Engineer: The target is a DUF424 domain-containing protein from Euryarchaeota, with this sequence: MFLKIHHSPEMGDVVAVCDRELLNTTISHDTMTVTISEAFYGNTPATEAEVRAVLKNAGNANLMGERVVSMAIEMGLCTRAGCVMIGKVPHAQIYQL

The starting design is a nanobody: QVQLVESGGGVVQPGRSLRLSCAASGFTFSDYSTGWYRQAPGKQRELVAYINLNGSDIRYADSVKGRFTISRDNSKNTMYLQMNSLKPEDTAVYYCARLDMFDPPKIYWGQGTQVTVSS

This is the structural model for those sequences.
């Protein structure tokens, strides 16, 4: 997986995680086109254990791919119903109030 | 190009209800999570209600739980906030927001609608 933490004054910290095979790809569904960029998801590999540790303490997260989305569901951070498909790629956004 | 236009604000007595609407245009509304923020005089803008892009994940600030209901209709590009049992503490400018969790993370704001709760 790839992992990057963004520090946003408006949103606070946002943890971006994507499945390893998705980095630098472009996915589409209808009018929506998304590039899985290194600028957002980072380019430093992270282990599943490292990702779990960061997500356990994260307030806000953007997750891209079946592996990371399934992990987040297993951790109780989101539900499958709360995920959306961009083409064949599941995507989840996690917000804490 | 991105436009969010709030409506439904006004002056009401405590205990009454208001319904806010947010009309979205200039983007594919169903692709984005959205929320309602509010800003009271002299205070920072705070998120009061969140709804994800398909409406299956909804969250509220503790101060509004049980009184406010967020909803969205993606076929109409509209988000709503039903505000029941209004209190003077709910007096604020209410903003519709598009929550962009992409590069970079950003919030797109509406122009706001005033809600005033006073006897």
């Amino acid at each position: 997986m790839f992992l990057k933490i963004h520090h946003s004054p408006e949103m606070g910290d946002v943890v971006a995680v994507c499945d390893r095979e998705l980095l630098n790809t472009t996915i589409s569904h209808d009018t929506m086109t998304v590039t899985i960029s290194e600028a957002f998801y980072g380019n430093t590999p992270a282990t599943e254990a490292e990702v779990r540790a960061v997500l356990k303490n994260a307030g806000n997260a953007n997750l891209m791919g079946e592996r990371v989305v399934s992990m987040a569901i297993e951790m109780g951070l989101c539900t499958r119903a709360g995920c959306v498909m961009i083409g064949k790629v599941p995507h989840a956004q996690i917000y804490q109030l | 190009q991105v436009q969010l236009v709030e409506s439904g604000g006004g002056v009401v007595q405590p205990g009454r209800s208001l319904r806010l609407s947010c009309a979205a245009s200039g983007f594919t509304f169903s692709d984005y999570s959205t929320g309602w923020y509010r800003q009271a005089p002299g205070k920072q803008r705070e998120l009061v209600a969140y709804i994800n892009l398909n409406g299956s994940d909804i969250r509220y600030a503790d101060s509004v739980k049980g009184r406010f209901t967020i909803s969205r209709d993606n076929s109409k590009n509209t988000m709503y906030l039903q505000m029941n049992s209004l209190k003077p503490e709910d007096t604020a400018v209410y903003y519709c927001a598009r929550l962009d969790m992409f590069d970079p993370p950003k919030i797109y704001w509406g122009q706001g609608t005033q809600v005033t709760v006073s006897s």

How does it sit on the target?

Analyst: Every structure and binding effect here is computed rather than measured. Numbering is sequential along each chain, with no antibody scheme.

In the binder's CDR1, D31 touches target M32 and S33 hydrogen-bonds to target Q93. In CDR2, N52, N54 and S56 bond to the target backbone around A81 and G82, and L53 meets target V84. Binder Y50, R59 and framework L47 gather around target Y95 and L97. CDR3 lays L99 and M101 against target M11 and Y95, D103 and P105 against target F40, and I107 against target E10 and M11.

Engineer: Binder Y50 rests on target Y95. What does Y50I do?

Analyst: It is predicted to be neutral, so the starting design remains the parent, the one each change is made on. Isoleucine reaches target Y95 and L97, and binder S33 gains a hydrogen bond to Y95, while binder L99 loses target M11. The gains and losses may cancel.

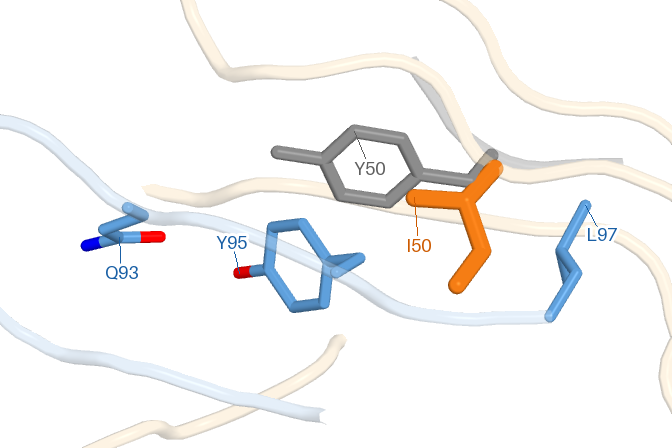
Y50I near target Q93, Y95 and L97, with the old side chain gray, the new one orange and target residues blue. Dashes in these pictures mark polar contacts in a single prediction; the text goes by what most predictions agree on, which may be fewer bonds.

Engineer: And Y50L, at that same contact with target Y95?

Analyst: It ranks level with the parent and is not kept. Leucine also touches target Y95 and L97, with the same added bond from binder S33. An aliphatic side chain can apparently stand in for the ring.

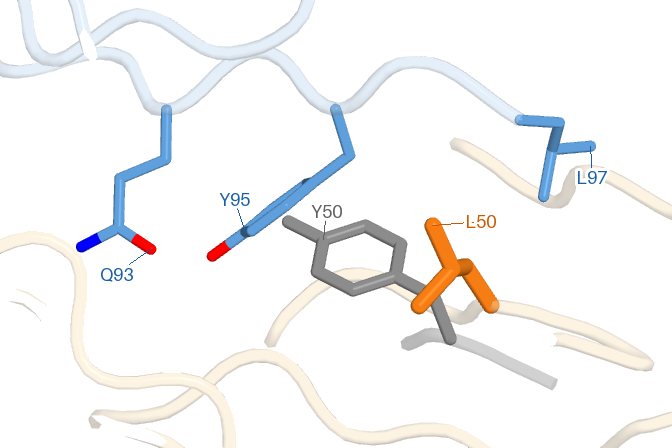
Y50L beside target Q93, Y95 and L97.

Engineer: In CDR3, D103 lies against target A39 and F40. How does D103Y fare?

Analyst: Computed binding holds about steady, and the parent stays. Tyrosine keeps both contacts and adds target H6. The negative charge seems dispensable, but the extra contact brings no evident advantage.

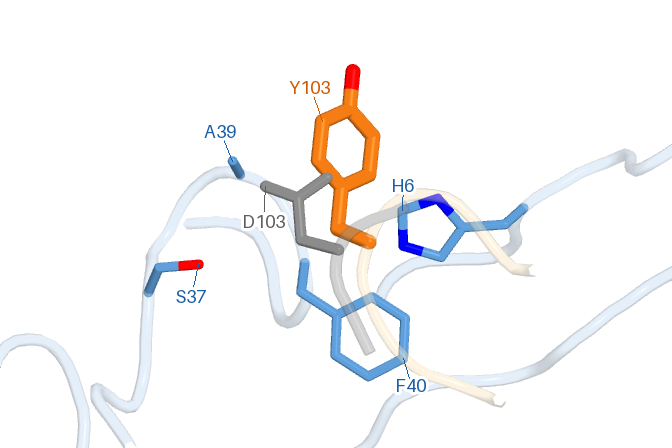
D103Y with target H6, A39 and F40.

Engineer: What about S33N, where the binder's serine hydrogen-bonds to target Q93?

Analyst: That design ranks higher and becomes the parent. Asparagine bonds to the same glutamine, on a target strand, while binder L99 loses touch with target M11. The longer amide may offer better hydrogen-bond geometry, though the contacts alone do not explain the gain.

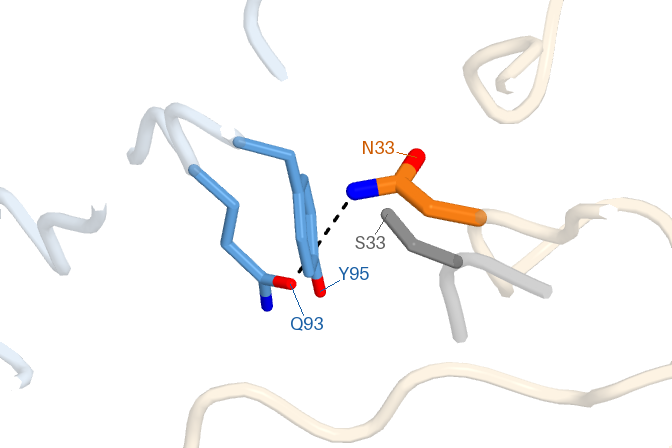
S33N next to target Q93 and Y95.

Engineer: Binder K106 only grazes target E10 and M11. What happens with K106S?

Analyst: Computed binding goes up, making S33N/K106S the parent. Serine has just as little contact with those residues, so no new interaction accounts for it. A small polar residue might suit the local shape of CDR3.

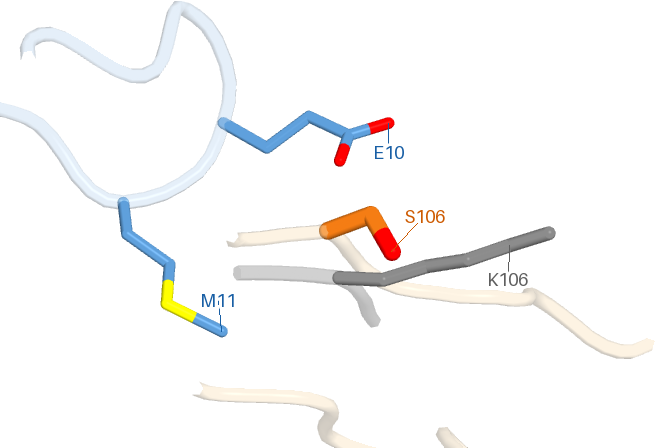
K106S alongside target E10 and M11.

Engineer: L53 in CDR2 leans on target V84. How does L53D compare?

Analyst: It ranks far lower. Aspartate finds no lasting partner, and binder I107 loses its packing against target E10. The likely cost is trading a hydrophobic contact for a charge that valine cannot complement.

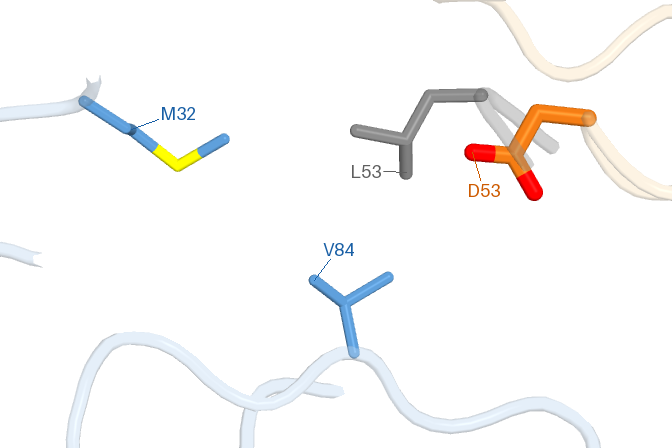
L53D near target M32 and V84.

Engineer: In this parent, binder D31 has no consistent contact with the target. What does D31M give?

Analyst: The change is predicted to be deleterious. Yet methionine reaches target M32, V84 and I86, and its backbone bonds to target Q93. Binder Y50 and R59 gain contacts too, while binder M101 loses its packing on target N62. That loss may matter, but the contacts give no clear explanation. A design can touch more of the target and still rank lower.

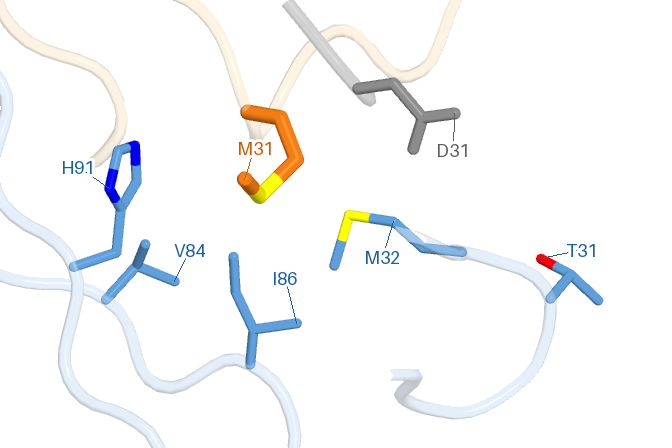
D31M among target M32, V84 and I86.

Engineer: Binder R59 sits against target L97. What about R59H?

Analyst: Computed binding goes down sharply, and the nanobody can no longer be placed with confidence. Histidine is shorter and mostly uncharged, so it may lack the reach or charge that arginine brings to this end of the target chain.

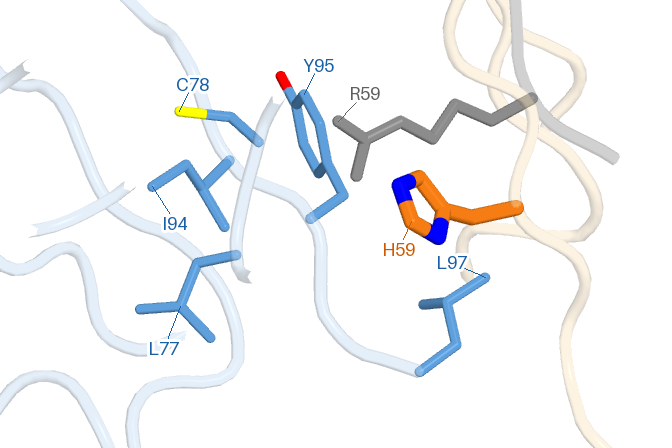
R59H with target L77, Y95 and L97.

Engineer: Binder D103 now touches just target F40. How does D103T do?

Analyst: It ranks far worse, with no dependable binding arrangement. Since tyrosine is tolerated in the starting design, losing the charge is unlikely to be the whole reason. Threonine branches close to the backbone, which could disturb the loop just before binder P104 and P105.

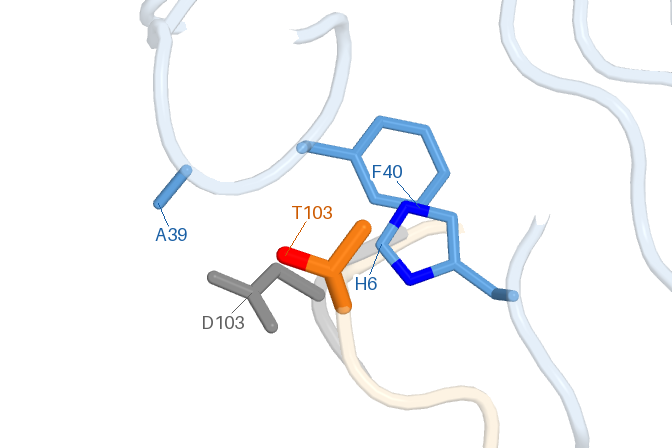
D103T laid onto the parent's pose, near target H6, A39 and F40.

Engineer: And N33L, at the binder asparagine that bonds to target Q93?

Analyst: It is predicted to be strongly deleterious, and the binder's placement becomes uncertain. Leucine is close to asparagine in size, but its side chain cannot hydrogen-bond. Serine and asparagine both can, which suggests that target Q93 needs a polar partner.

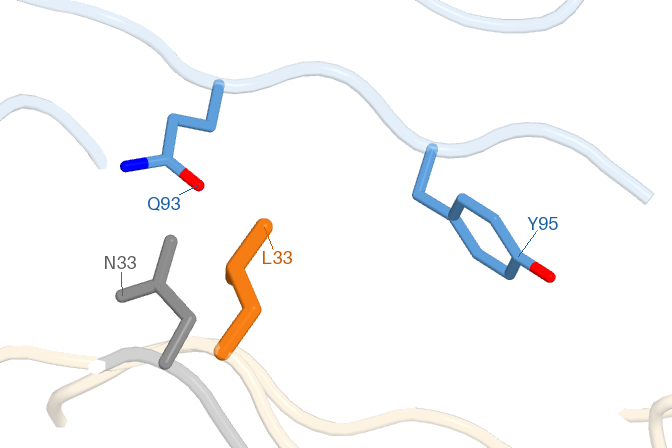
N33L beside target Q93 and Y95.

Engineer: P105 in CDR3 nestles against target V14 and F40. What follows from P105K?

Analyst: The design ranks much lower. Lysine touches target H6 instead, and the nanobody shifts. Despite some new contacts, binder M101 loses target N60 and A61, and binder R59 loses target L97. Proline probably both fits the hydrophobic patch and braces the loop.

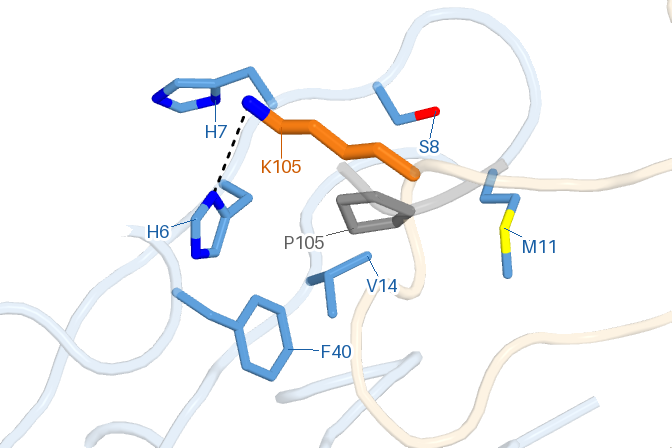
P105K among target H6, S8, V14 and F40.

Engineer: Binder N54 has no stable partner in the current parent. What does N54Y do?

Analyst: Computed binding is essentially unchanged, so the parent is still S33N/K106S. Tyrosine does reach target V84, but the cost of accommodating a large ring may offset that contact.

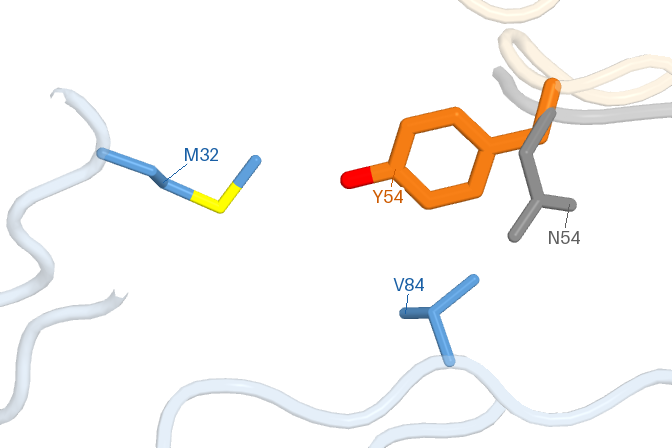
N54Y near target M32 and V84.

Engineer: Binder L99 presses on target Y95. How about L99F?

Analyst: It ranks far below the parent, and no reliable complex emerges. Aromatic rings can stack, but they need room and the proper angle. The rigid phenylalanine may have neither here.

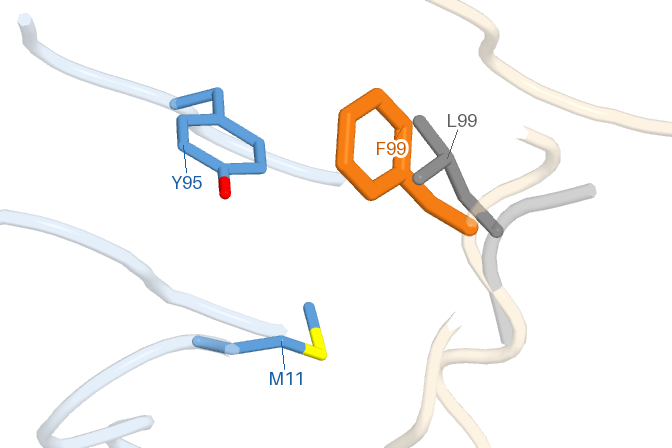
L99F next to target M11 and Y95.

Engineer: And L99M, at the same contact with target Y95?

Analyst: Computed binding goes down, though less than with phenylalanine. Methionine keeps the contact, and binder N33 also comes against target Y95, so the contacts do not explain the drop. Leucine's compact shape may fit better than either a flexible chain or a ring.

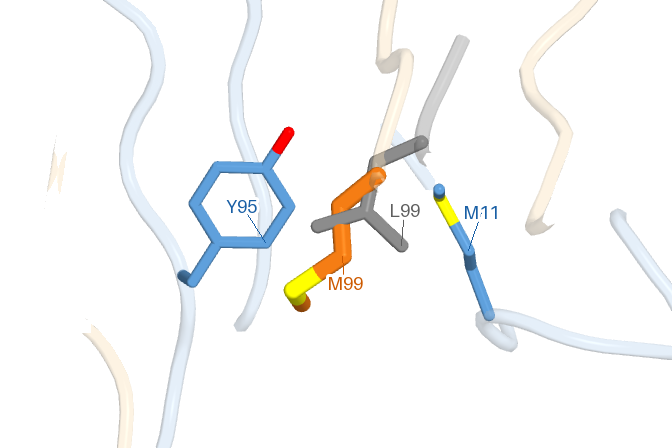
L99M next to target M11 and Y95.

Engineer: Binder Y50 still rests on target Y95. What is the effect of Y50D?

Analyst: It is predicted to be highly deleterious, leaving the binding mode unresolved. With isoleucine and leucine neutral in the starting design, this position appears to need nonpolar surface, which a short, charged aspartate cannot supply.

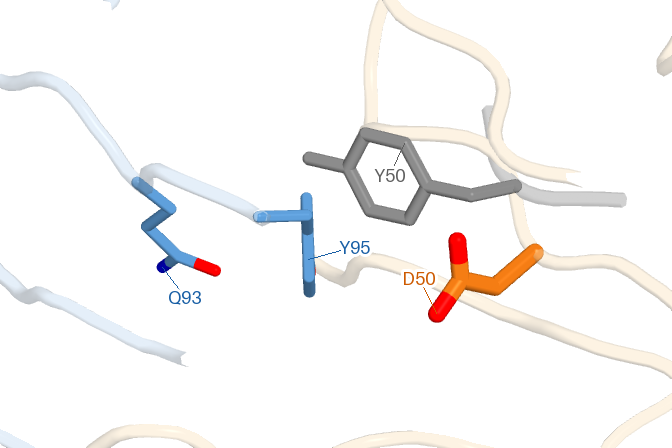
Y50D beside target Q93 and Y95.

Engineer: Binder S106 only brushes target E10 and M11. How does S106I rank?

Analyst: Far worse, with no trustworthy placement on the target. Serine improves on lysine with almost no contact, so the effect may run through the loop itself. A bulky, branched hydrophobic residue could favor a different CDR3 conformation.

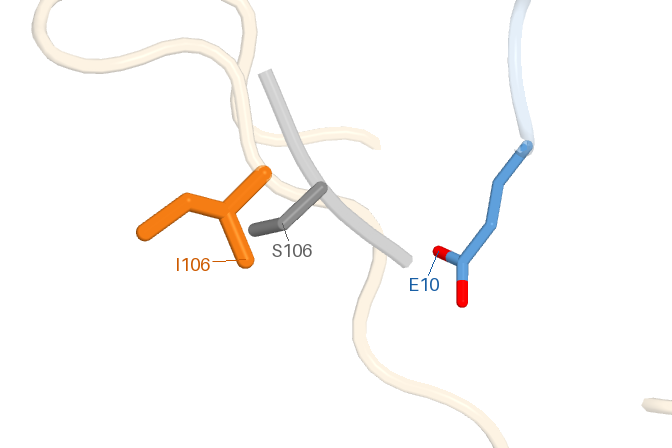
S106I near target E10.

Engineer: What about N54L, at the binder asparagine that lacks a stable partner?

Analyst: It is predicted to be beneficial and is carried into the parent. Leucine settles against target V84, while binder L53 gives up that contact. Tyrosine reaches the same valine without a gain, so the benefit probably depends on how well the smaller aliphatic side chain fits.

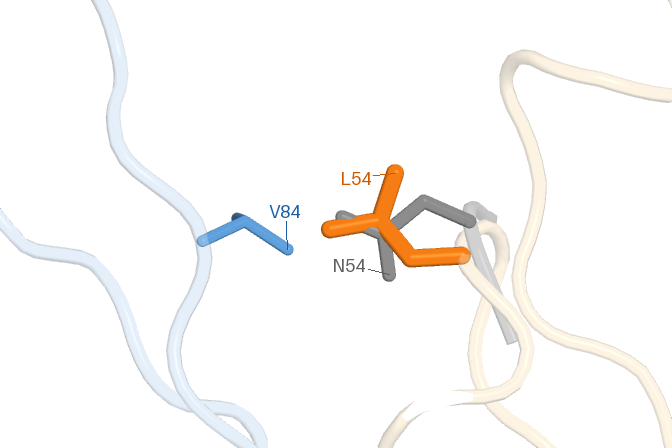
N54L with target V84.

Engineer: In this parent, binder P105 touches target H6, V14 and F40, and its backbone bonds to target S8. What does P105H do?

Analyst: Computed binding goes down steeply. Histidine touches only target S8. Binder L99 loses target Y95, and binder M101 loses target V14 and N60, although it and binder R59 gain other contacts. As with lysine, the effects spread, supporting the idea that proline organizes CDR3.

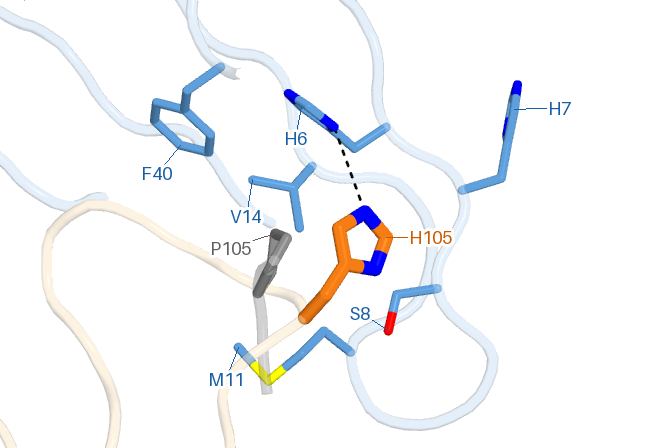
P105H among target H6, S8, V14 and F40.

Engineer: Which design ranks best overall?

Analyst: S33N/N54L/K106S, which ranks far higher than the start and has a moderately confident predicted interface. Its sequence is: QVQLVESGGGVVQPGRSLRLSCAASGFTFSDYNTGWYRQAPGKQRELVAYINLLGSDIRYADSVKGRFTISRDNSKNTMYLQMNSLKPEDTAVYYCARLDMFDPPSIYWGQGTQVTVSS

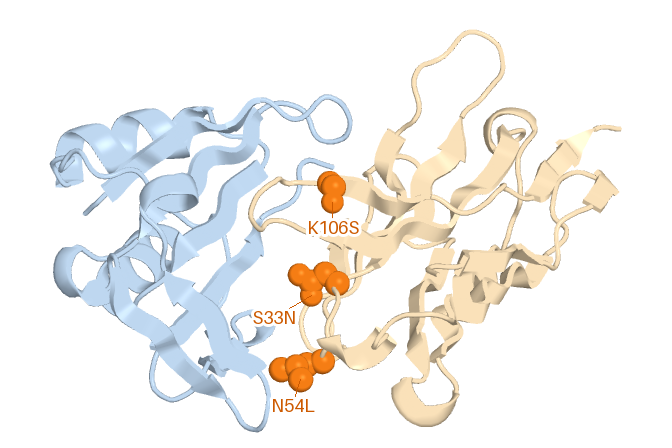
The whole final complex, with the target pale blue, the binder pale orange and the side chains of S33N/N54L/K106S as orange spheres.

Engineer: So what does this target want from a binder?

Analyst: The predictions favor closely fitted nonpolar contacts supported by hydrogen bonds. Target Y95 and L97 are covered by binder L47, Y50, R59 and L99. Position 50 accepts tyrosine, isoleucine or leucine, while 99 prefers leucine and 59 prefers arginine, which also bonds to the backbone of target L77. Target Q93 favors a polar partner at binder 33, with asparagine the best of those tried. Target V84 favors leucine at binder 54, beside the bonds from binder N52 and S56 to the target backbone.

In CDR3, M101 lies among target M11, V14, N60 to N62, Q93 and Y95. Binder F102 meets target M64 and H91, and binder I107 holds target E10 and M11. No design varies these three binder residues, so their roles rest on the modelled structure alone. The loop does best with proline at 105, against target H6, V14 and F40, and serine at 106.

The predictions argue against aspartate at binder 50 or 53, leucine at 33, histidine at 59, phenylalanine or methionine at 99, and replacing P105. They also disfavor side chains that branch near the backbone at 103 or 106, and methionine at 31 despite its added contacts. On this surface, computed binding seems to reward side-chain fit and a well-shaped CDR3 more than added contact.